Q: The target is the protein FAM136A from Brassicaceae, possibly a single domain of it: MDETAEEKMVRERIRKKVNEVSSVSQSLLSPIQDHINFTLQKAYFKCAYECFDRTRTHAEISRCAESCSVPITNSQNHFDNEMSVFQERLNRSLVVCQDKFESAKLKKTRNEAVNDLEHCVNQTVDEAVKTLPNLATRMKKALSITD

The starting binder is a nanobody: QVQLVESGGGPVEAGGSLRLSCAASGRTSRFKALAWFRQAPGKEREFLSVLSWRDGSTSIADSVKGRFTMSRDPAKITVYLQMNGLKPEDTAVYYCAAAKLYLRLLAEDEGSYDDWGQGTQVTVSS

Predicted complex (target, then binder):
Amino acid sequence: MDETAEEKMVRERIRKKVNEVSSVSQSLLSPIQDHINFTLQKAYFKCAYECFDRTRTHAEISRCAESCSVPITNSQNHFDNEMSVFQERLNRSLVVCQDKFESAKLKKTRNEAVNDLEHCVNQTVDEAVKTLPNLATRMKKALSITD
Amino acid sequence: QVQLVESGGGPVEAGGSLRLSCAASGRTSRFKALAWFRQAPGKEREFLSVLSWRDGSTSIADSVKGRFTMSRDPAKITVYLQMNGLKPEDTAVYYCAAAKLYLRLLAEDEGSYDDWGQGTQVTVSS
């Protein structure tokens, strides 16, 4: 109950700034997820379809179909791993901003400390967002996605 | 996407205790915090507690401090809300929520949470 109207507005700006990461990530990474969900999924079904051969036992067909899923599984795991590294790095940087904010509250007014937090978060988010185009390019290359 | 399922709600007498559970599944490596909220009939959703998944640290809302405690089981990817000394005003639907990014200043804002459970009803009779 000791938050001023000004502090509430700064908190909302910080909220919007943090949400920007999700918007930019989705815009840049949706082609990669689409490739996995459509192109690789289609390839999996074609591969699995060819596993059905009258010369194979049921067990052989099952093992064949399982091996067909390897490319899509590996691609999804690679995508997930890259996103996890990005999110962990961003979260660690935000923890630094939070630690600076706690320290600033001991030395400054609450309004000054909150404004410093906003600057730290803005800088952190802007740097993270700048890395997303290169991240998308690296993933497209790793998944052999051509534009 | 993280799937969250709350359980452990139900009727309880005033002064009693309940332990709520929230089990997470799906892409659980993606969240950095889990929180409990509640919503009483006709009221806005109220923040109760948050747990940072990085180090297990918790923060509890002043309104329930001393009565409610949040904890986790990392092996089951589950968080708990231990509720003691329950009062009729604690009657509400209790929600679990997960956030992909954790900043303590924003932890009490329901907009910080990306995934929500369906909720579990707690009803405290006098």

How does it sit on the target?

A: All the structures and outcomes here are computed predictions, plausible but unconfirmed by measurement. Numbering runs sequentially along each chain, without an antibody scheme.

The nanobody lies against the target's helices. In CDR3, its L101, L103, L105 and L106 rest on a surface that includes target R11, I14, L90, Q98 and L117. Binder R27 and R30 in CDR1 form salt bridges with target D80, while binder K32 (CDR1) and R54 (CDR2) pair with target E88. This design is our first reference, and any trial that outranks the reference replaces it.

Q: What does the binder substitution L103R do?

A: The leucine lies against target Q98. With arginine the design ranks far lower, and no reliable pose emerges. A long, charged side chain probably fits poorly in this partly nonpolar area.

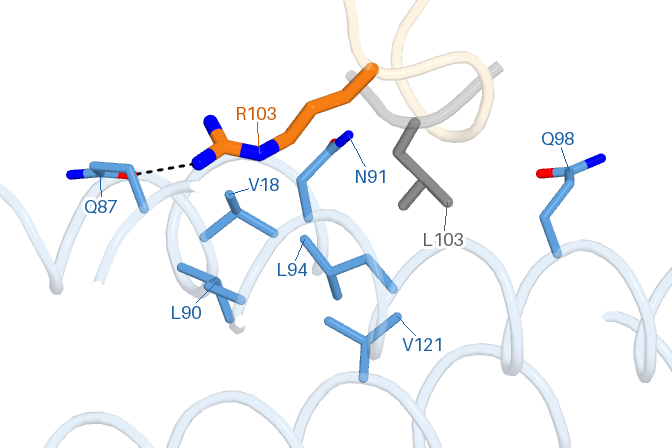
L103R near target L94 and Q98, with the old side chain gray, the new one orange and target residues blue. These views use one predicted model apiece and draw its polar contacts as dashes; the text counts only contacts that most of the models share.

Q: And L101F?

A: Binder L101 touches target L90. Computed binding goes up, making this the reference. The phenylalanine keeps that contact and reaches target V18, V21, Q87 and L94, so its ring likely fills hydrophobic space that leucine leaves open. Binder R30 also settles against target Q87, while binder L103 leaves target Q98.

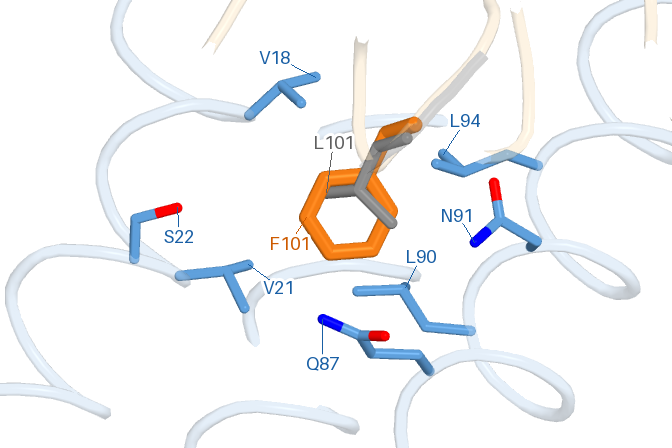
L101F with target V18, V21, Q87, L90 and L94.

Q: What about R30L, F101A, L103A and L106Y together?

A: Binder R30 hydrogen-bonds to target Q87, and binder F101 sits as just described. Binder L103 touches target L94, and binder L106 meets target R11, I14 and R15. The variant comes out far behind in the prediction, with no dependable placement. The alanines plausibly remove too much nonpolar surface, though no substitution is isolated.

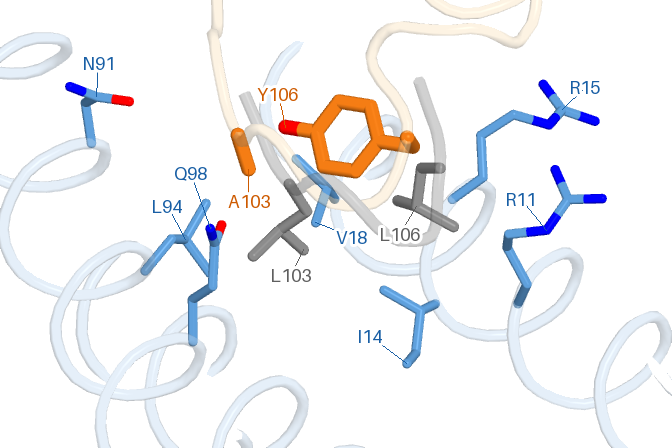
L106Y and L103A with target R11, I14, R15 and L94.

Q: How does R27Q fare?

A: This arginine pairs with target D80, and the substitution is expected to reduce affinity. Glutamine still hydrogen-bonds to that aspartate, so the missing charge attraction is the likely cost.

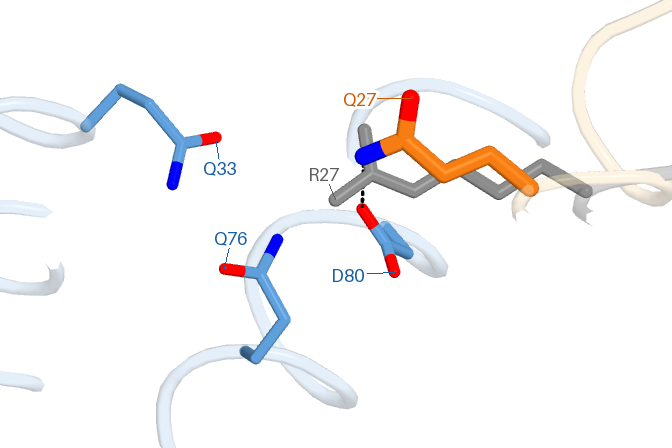
R27Q with target Q33, Q76 and D80.

Q: What happens with L103I and L105Y?

A: Binder L103 rests on target L94, and binder L105 on target R11 and L117. The pair ranks higher and is carried forward. The isoleucine touches target Q98. The tyrosine lies against target R11, I14, V114, L117 and the target's own F101, with a hydrogen bond to target E7 and a backbone one to target Q98.

Elsewhere, binder R30 regains its salt bridge to target D80 and binder R104 leans on target Q98, while binder F101 loses target L94. A ring with a polar tip seems suited to this mixed surface, but either substitution may contribute.

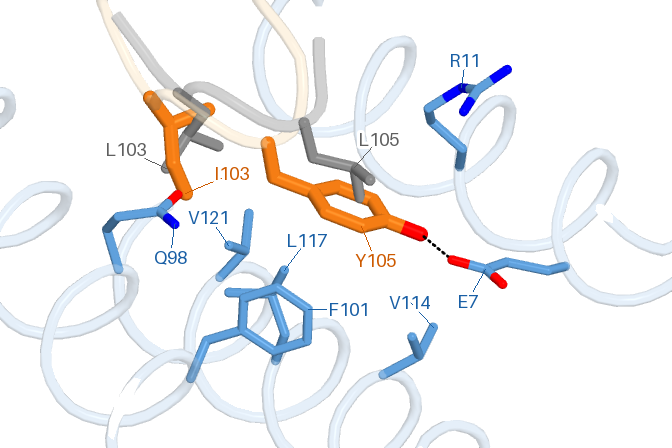
L105Y and L103I with target E7, R11, Q98, F101 and L117.

Q: Suppose we take R30E, I103Q, D109I and S112H?

A: Binder R30 contacts target D80, M83 and Q87, and binder I103 meets target Q98. In CDR3, D109 rests on target R15, which binder S112 only grazes. Computed binding drops sharply, and the pose is uncertain. Repulsion between the new glutamate and target D80 is one possible cause.

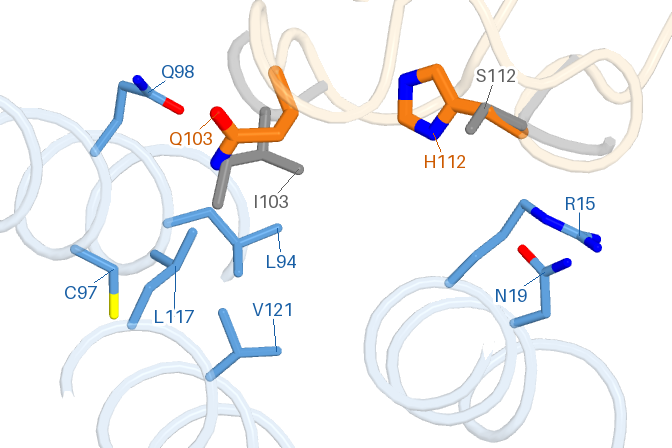
I103Q and S112H, laid onto the earlier design's pose, with target R15, N19, L94 and Q98.

Q: And Y102L with S112K?

A: Binder Y102 has a backbone hydrogen bond to target N91, and binder S112 brushes target R15. This trial ranks lower. The lysine reaches target V18 and hydrogen-bonds to target N19, but the leucine scarcely meets target N91. The salt bridge from binder R30 and the bond from binder Y105 to target E7 also disappear, so the losses apparently outweigh the gains.

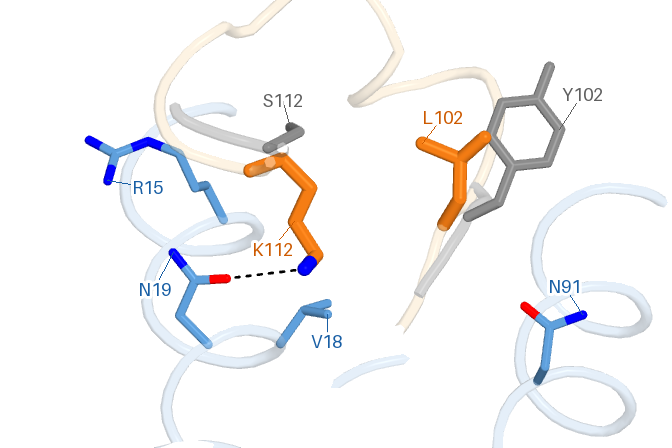
S112K and Y102L with target R15, V18, N19 and N91.

Q: What comes of F101L, I103L, Y105K and D109E?

A: Binder F101 and Y105 supply broad aromatic packing, while binder I103 and D109 touch target Q98 and R15 respectively. The combination is expected to reduce affinity greatly. The leucine at 101 keeps only target L90, and the lysine only target R11 and L117. Position 103 holds its contact. The glutamate forms salt bridges with target R11 and R15, which seemingly cannot make up for the missing rings.

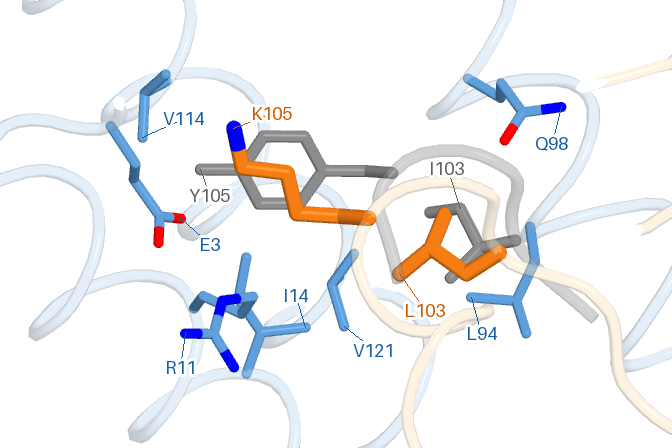
Y105K and I103L with target R11, I14, Q98 and V114.

Q: How about S29E, R54Q, D109T and G111E?

A: Apart from binder D109 on target R15, these residues only skim the target: position 29 at S84, 54 at V95, and 111 at R15 and N19. The design ranks far lower. The glutamine hydrogen-bonds to target N91, and positions 109 and 111 meet target R11 and R15 respectively. However, binder E29 sits near target D80, a repulsion that may hurt. Binder F101 also trades target Q87 for L94, and binder R30 loses target M83.

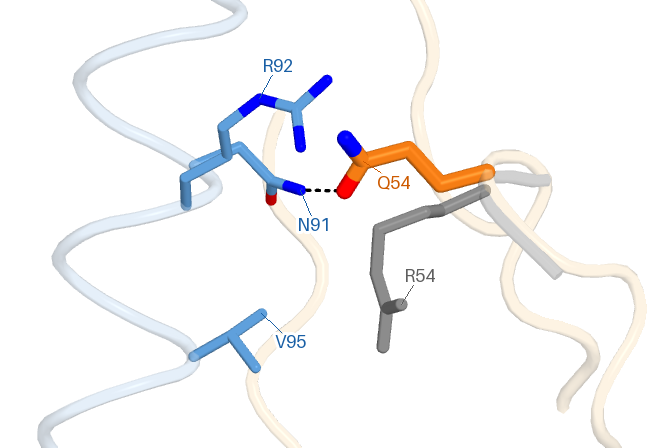
R54Q with target N91, R92 and V95.

Q: What do Y105V and L106F do?

A: Binder Y105 spans the patch between target E7 and L117, and binder L106 touches target I14, R15 and V18. The pair falls far behind in the prediction, without a trustworthy pose. Valine may be too short for its site, phenylalanine too bulky for its own, or both.

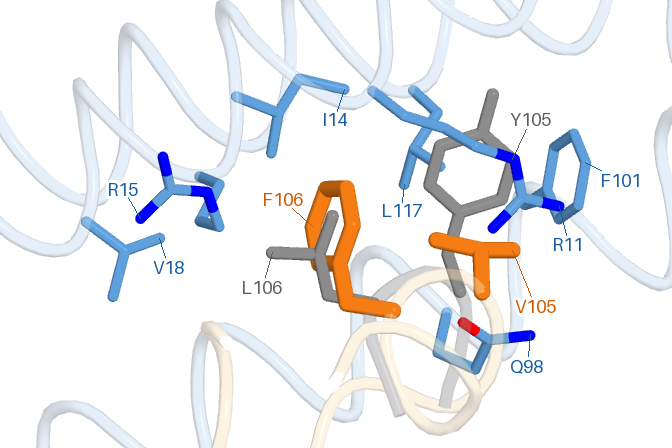
Y105V and L106F with target R11, I14, R15, V18 and L117.

Q: And R27K?

A: The arginine forms a salt bridge with target D80. Computed binding is essentially unchanged, so the reference stays. Lysine keeps the bridge, and comparison with glutamine suggests that positive charge matters more here than exact shape.

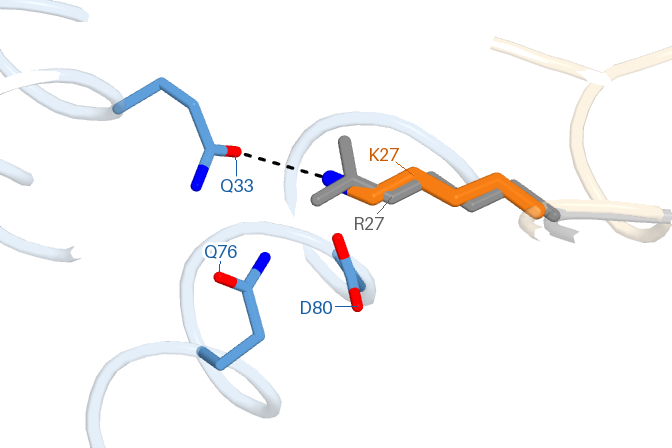
R27K with target Q33, Q76 and D80.

Q: What about S29R, F101M, Y105G and G111P?

A: Binder S29 and G111 make glancing contacts, whereas binder F101 and Y105 pack broadly around target L90 and L117 respectively. The variant ranks far lower and cannot be placed with confidence. Losing both rings is a likely cause, though glycine and proline could also change the loop's shape.

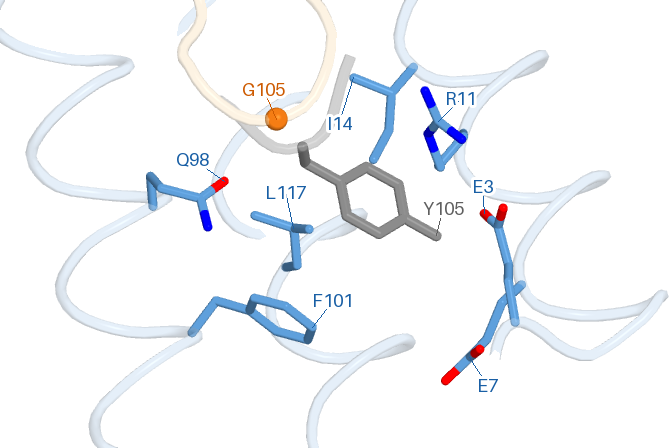
Y105G with target E7, R11, I14, F101 and L117.

Q: How do Y102M and Y105I fare?

A: These tyrosines make backbone hydrogen bonds to target N91 and Q98 respectively, and the second also packs widely and bonds to target E7. Computed binding goes down steeply. Methionine hardly reaches target N91, and isoleucine retains only target R11 and L117. Hydrophobicity alone seems insufficient at 105, although position 102 may share the blame.

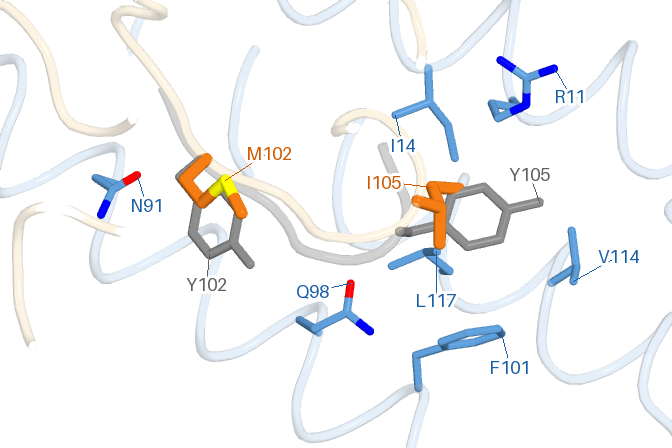
Y105I and Y102M with target R11, N91, Q98 and L117.

Q: What does D109H do alone?

A: The aspartate lies against target R15. Histidine comes out behind in the prediction, even though it touches and hydrogen-bonds to target R11. A negative charge probably suits these target arginines better.

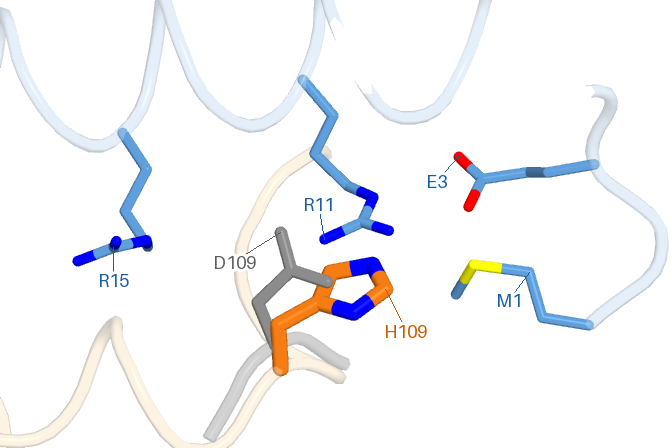
D109H with target R11 and R15.

Q: And L106Y alone?

A: The leucine sits on target I14, R15 and V18. Tyrosine ranks far lower. It keeps those contacts and adds target R11, but binder Y105 loses its hydrogen bonds to target E7 and Q98, and binder R104 stops packing against target Q98. The larger ring appears to displace its neighbors.

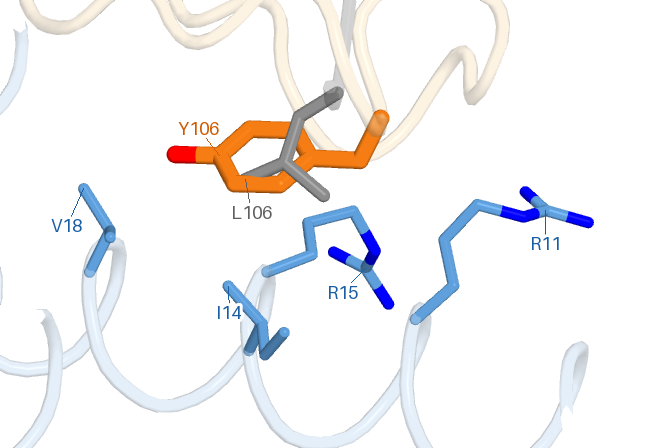
L106Y with target R11, I14, R15 and V18.

Q: What happens with F31I, K32Y, S112A and D114N?

A: Binder F31 has no lasting target contact, while binder K32 touches target Q87 and N91 and pairs with target E88. Binder S112 and D114 graze target R15 and S22 respectively. The set is expected to enhance affinity and becomes the reference.

The tyrosine keeps only target N91, and the other new residues touch little or nothing. Binder R30 gains a backbone hydrogen bond to target Q87, and binder F101 exchanges target V18 for F86. These contacts do not clearly explain the improvement.

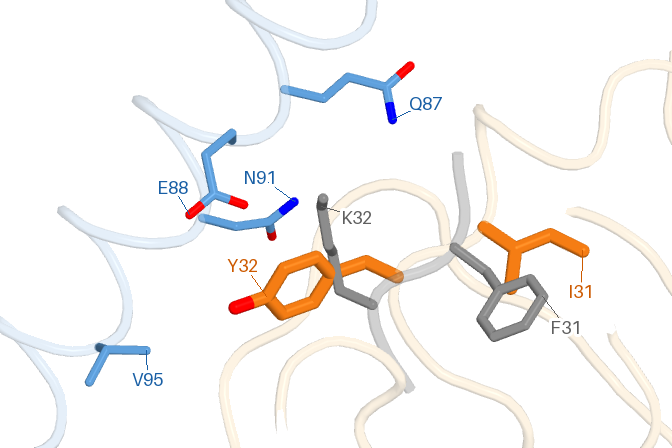
K32Y and F31I with target Q87, E88, N91 and V95.

Q: Which design is best overall?

A: That one, which ranks far above the start and has a confidently predicted interface. It carries F31I, K32Y, L101F, L103I, L105Y, S112A and D114N: QVQLVESGGGPVEAGGSLRLSCAASGRTSRIYALAWFRQAPGKEREFLSVLSWRDGSTSIADSVKGRFTMSRDPAKITVYLQMNGLKPEDTAVYYCAAAKFYIRYLAEDEGAYNDWGQGTQVTVSS

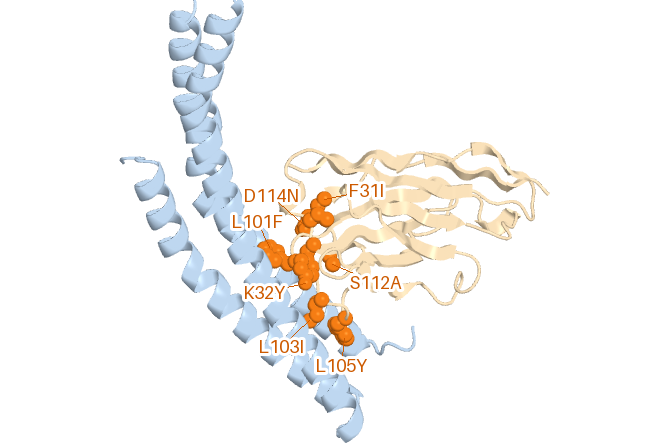
The final complex, with the target pale blue, the binder pale orange and side chains that differ from the start as orange spheres.

Q: So what does this target want from a binder?

A: The predictions favor a CDR3 with phenylalanine at 101, against target V21, F86 and L90, and tyrosine at 105, packing around target I14 and L117 while bonding to target E7. Beside them, they favor moderate aliphatic side chains: isoleucine or leucine at 103 and leucine at 106. The loop's backbone hydrogen bonds to target N91 and Q98 appear worth preserving.

Around that core, they prefer a positive charge at binder 27, facing target D80, and an acidic residue at binder 109, near target R11 and R15. They disfavor arginine at 103 and tyrosine at 106. On the less direct evidence of combined substitutions, they also disfavor removing the rings at 101 and 105 or placing acidic side chains near target D80.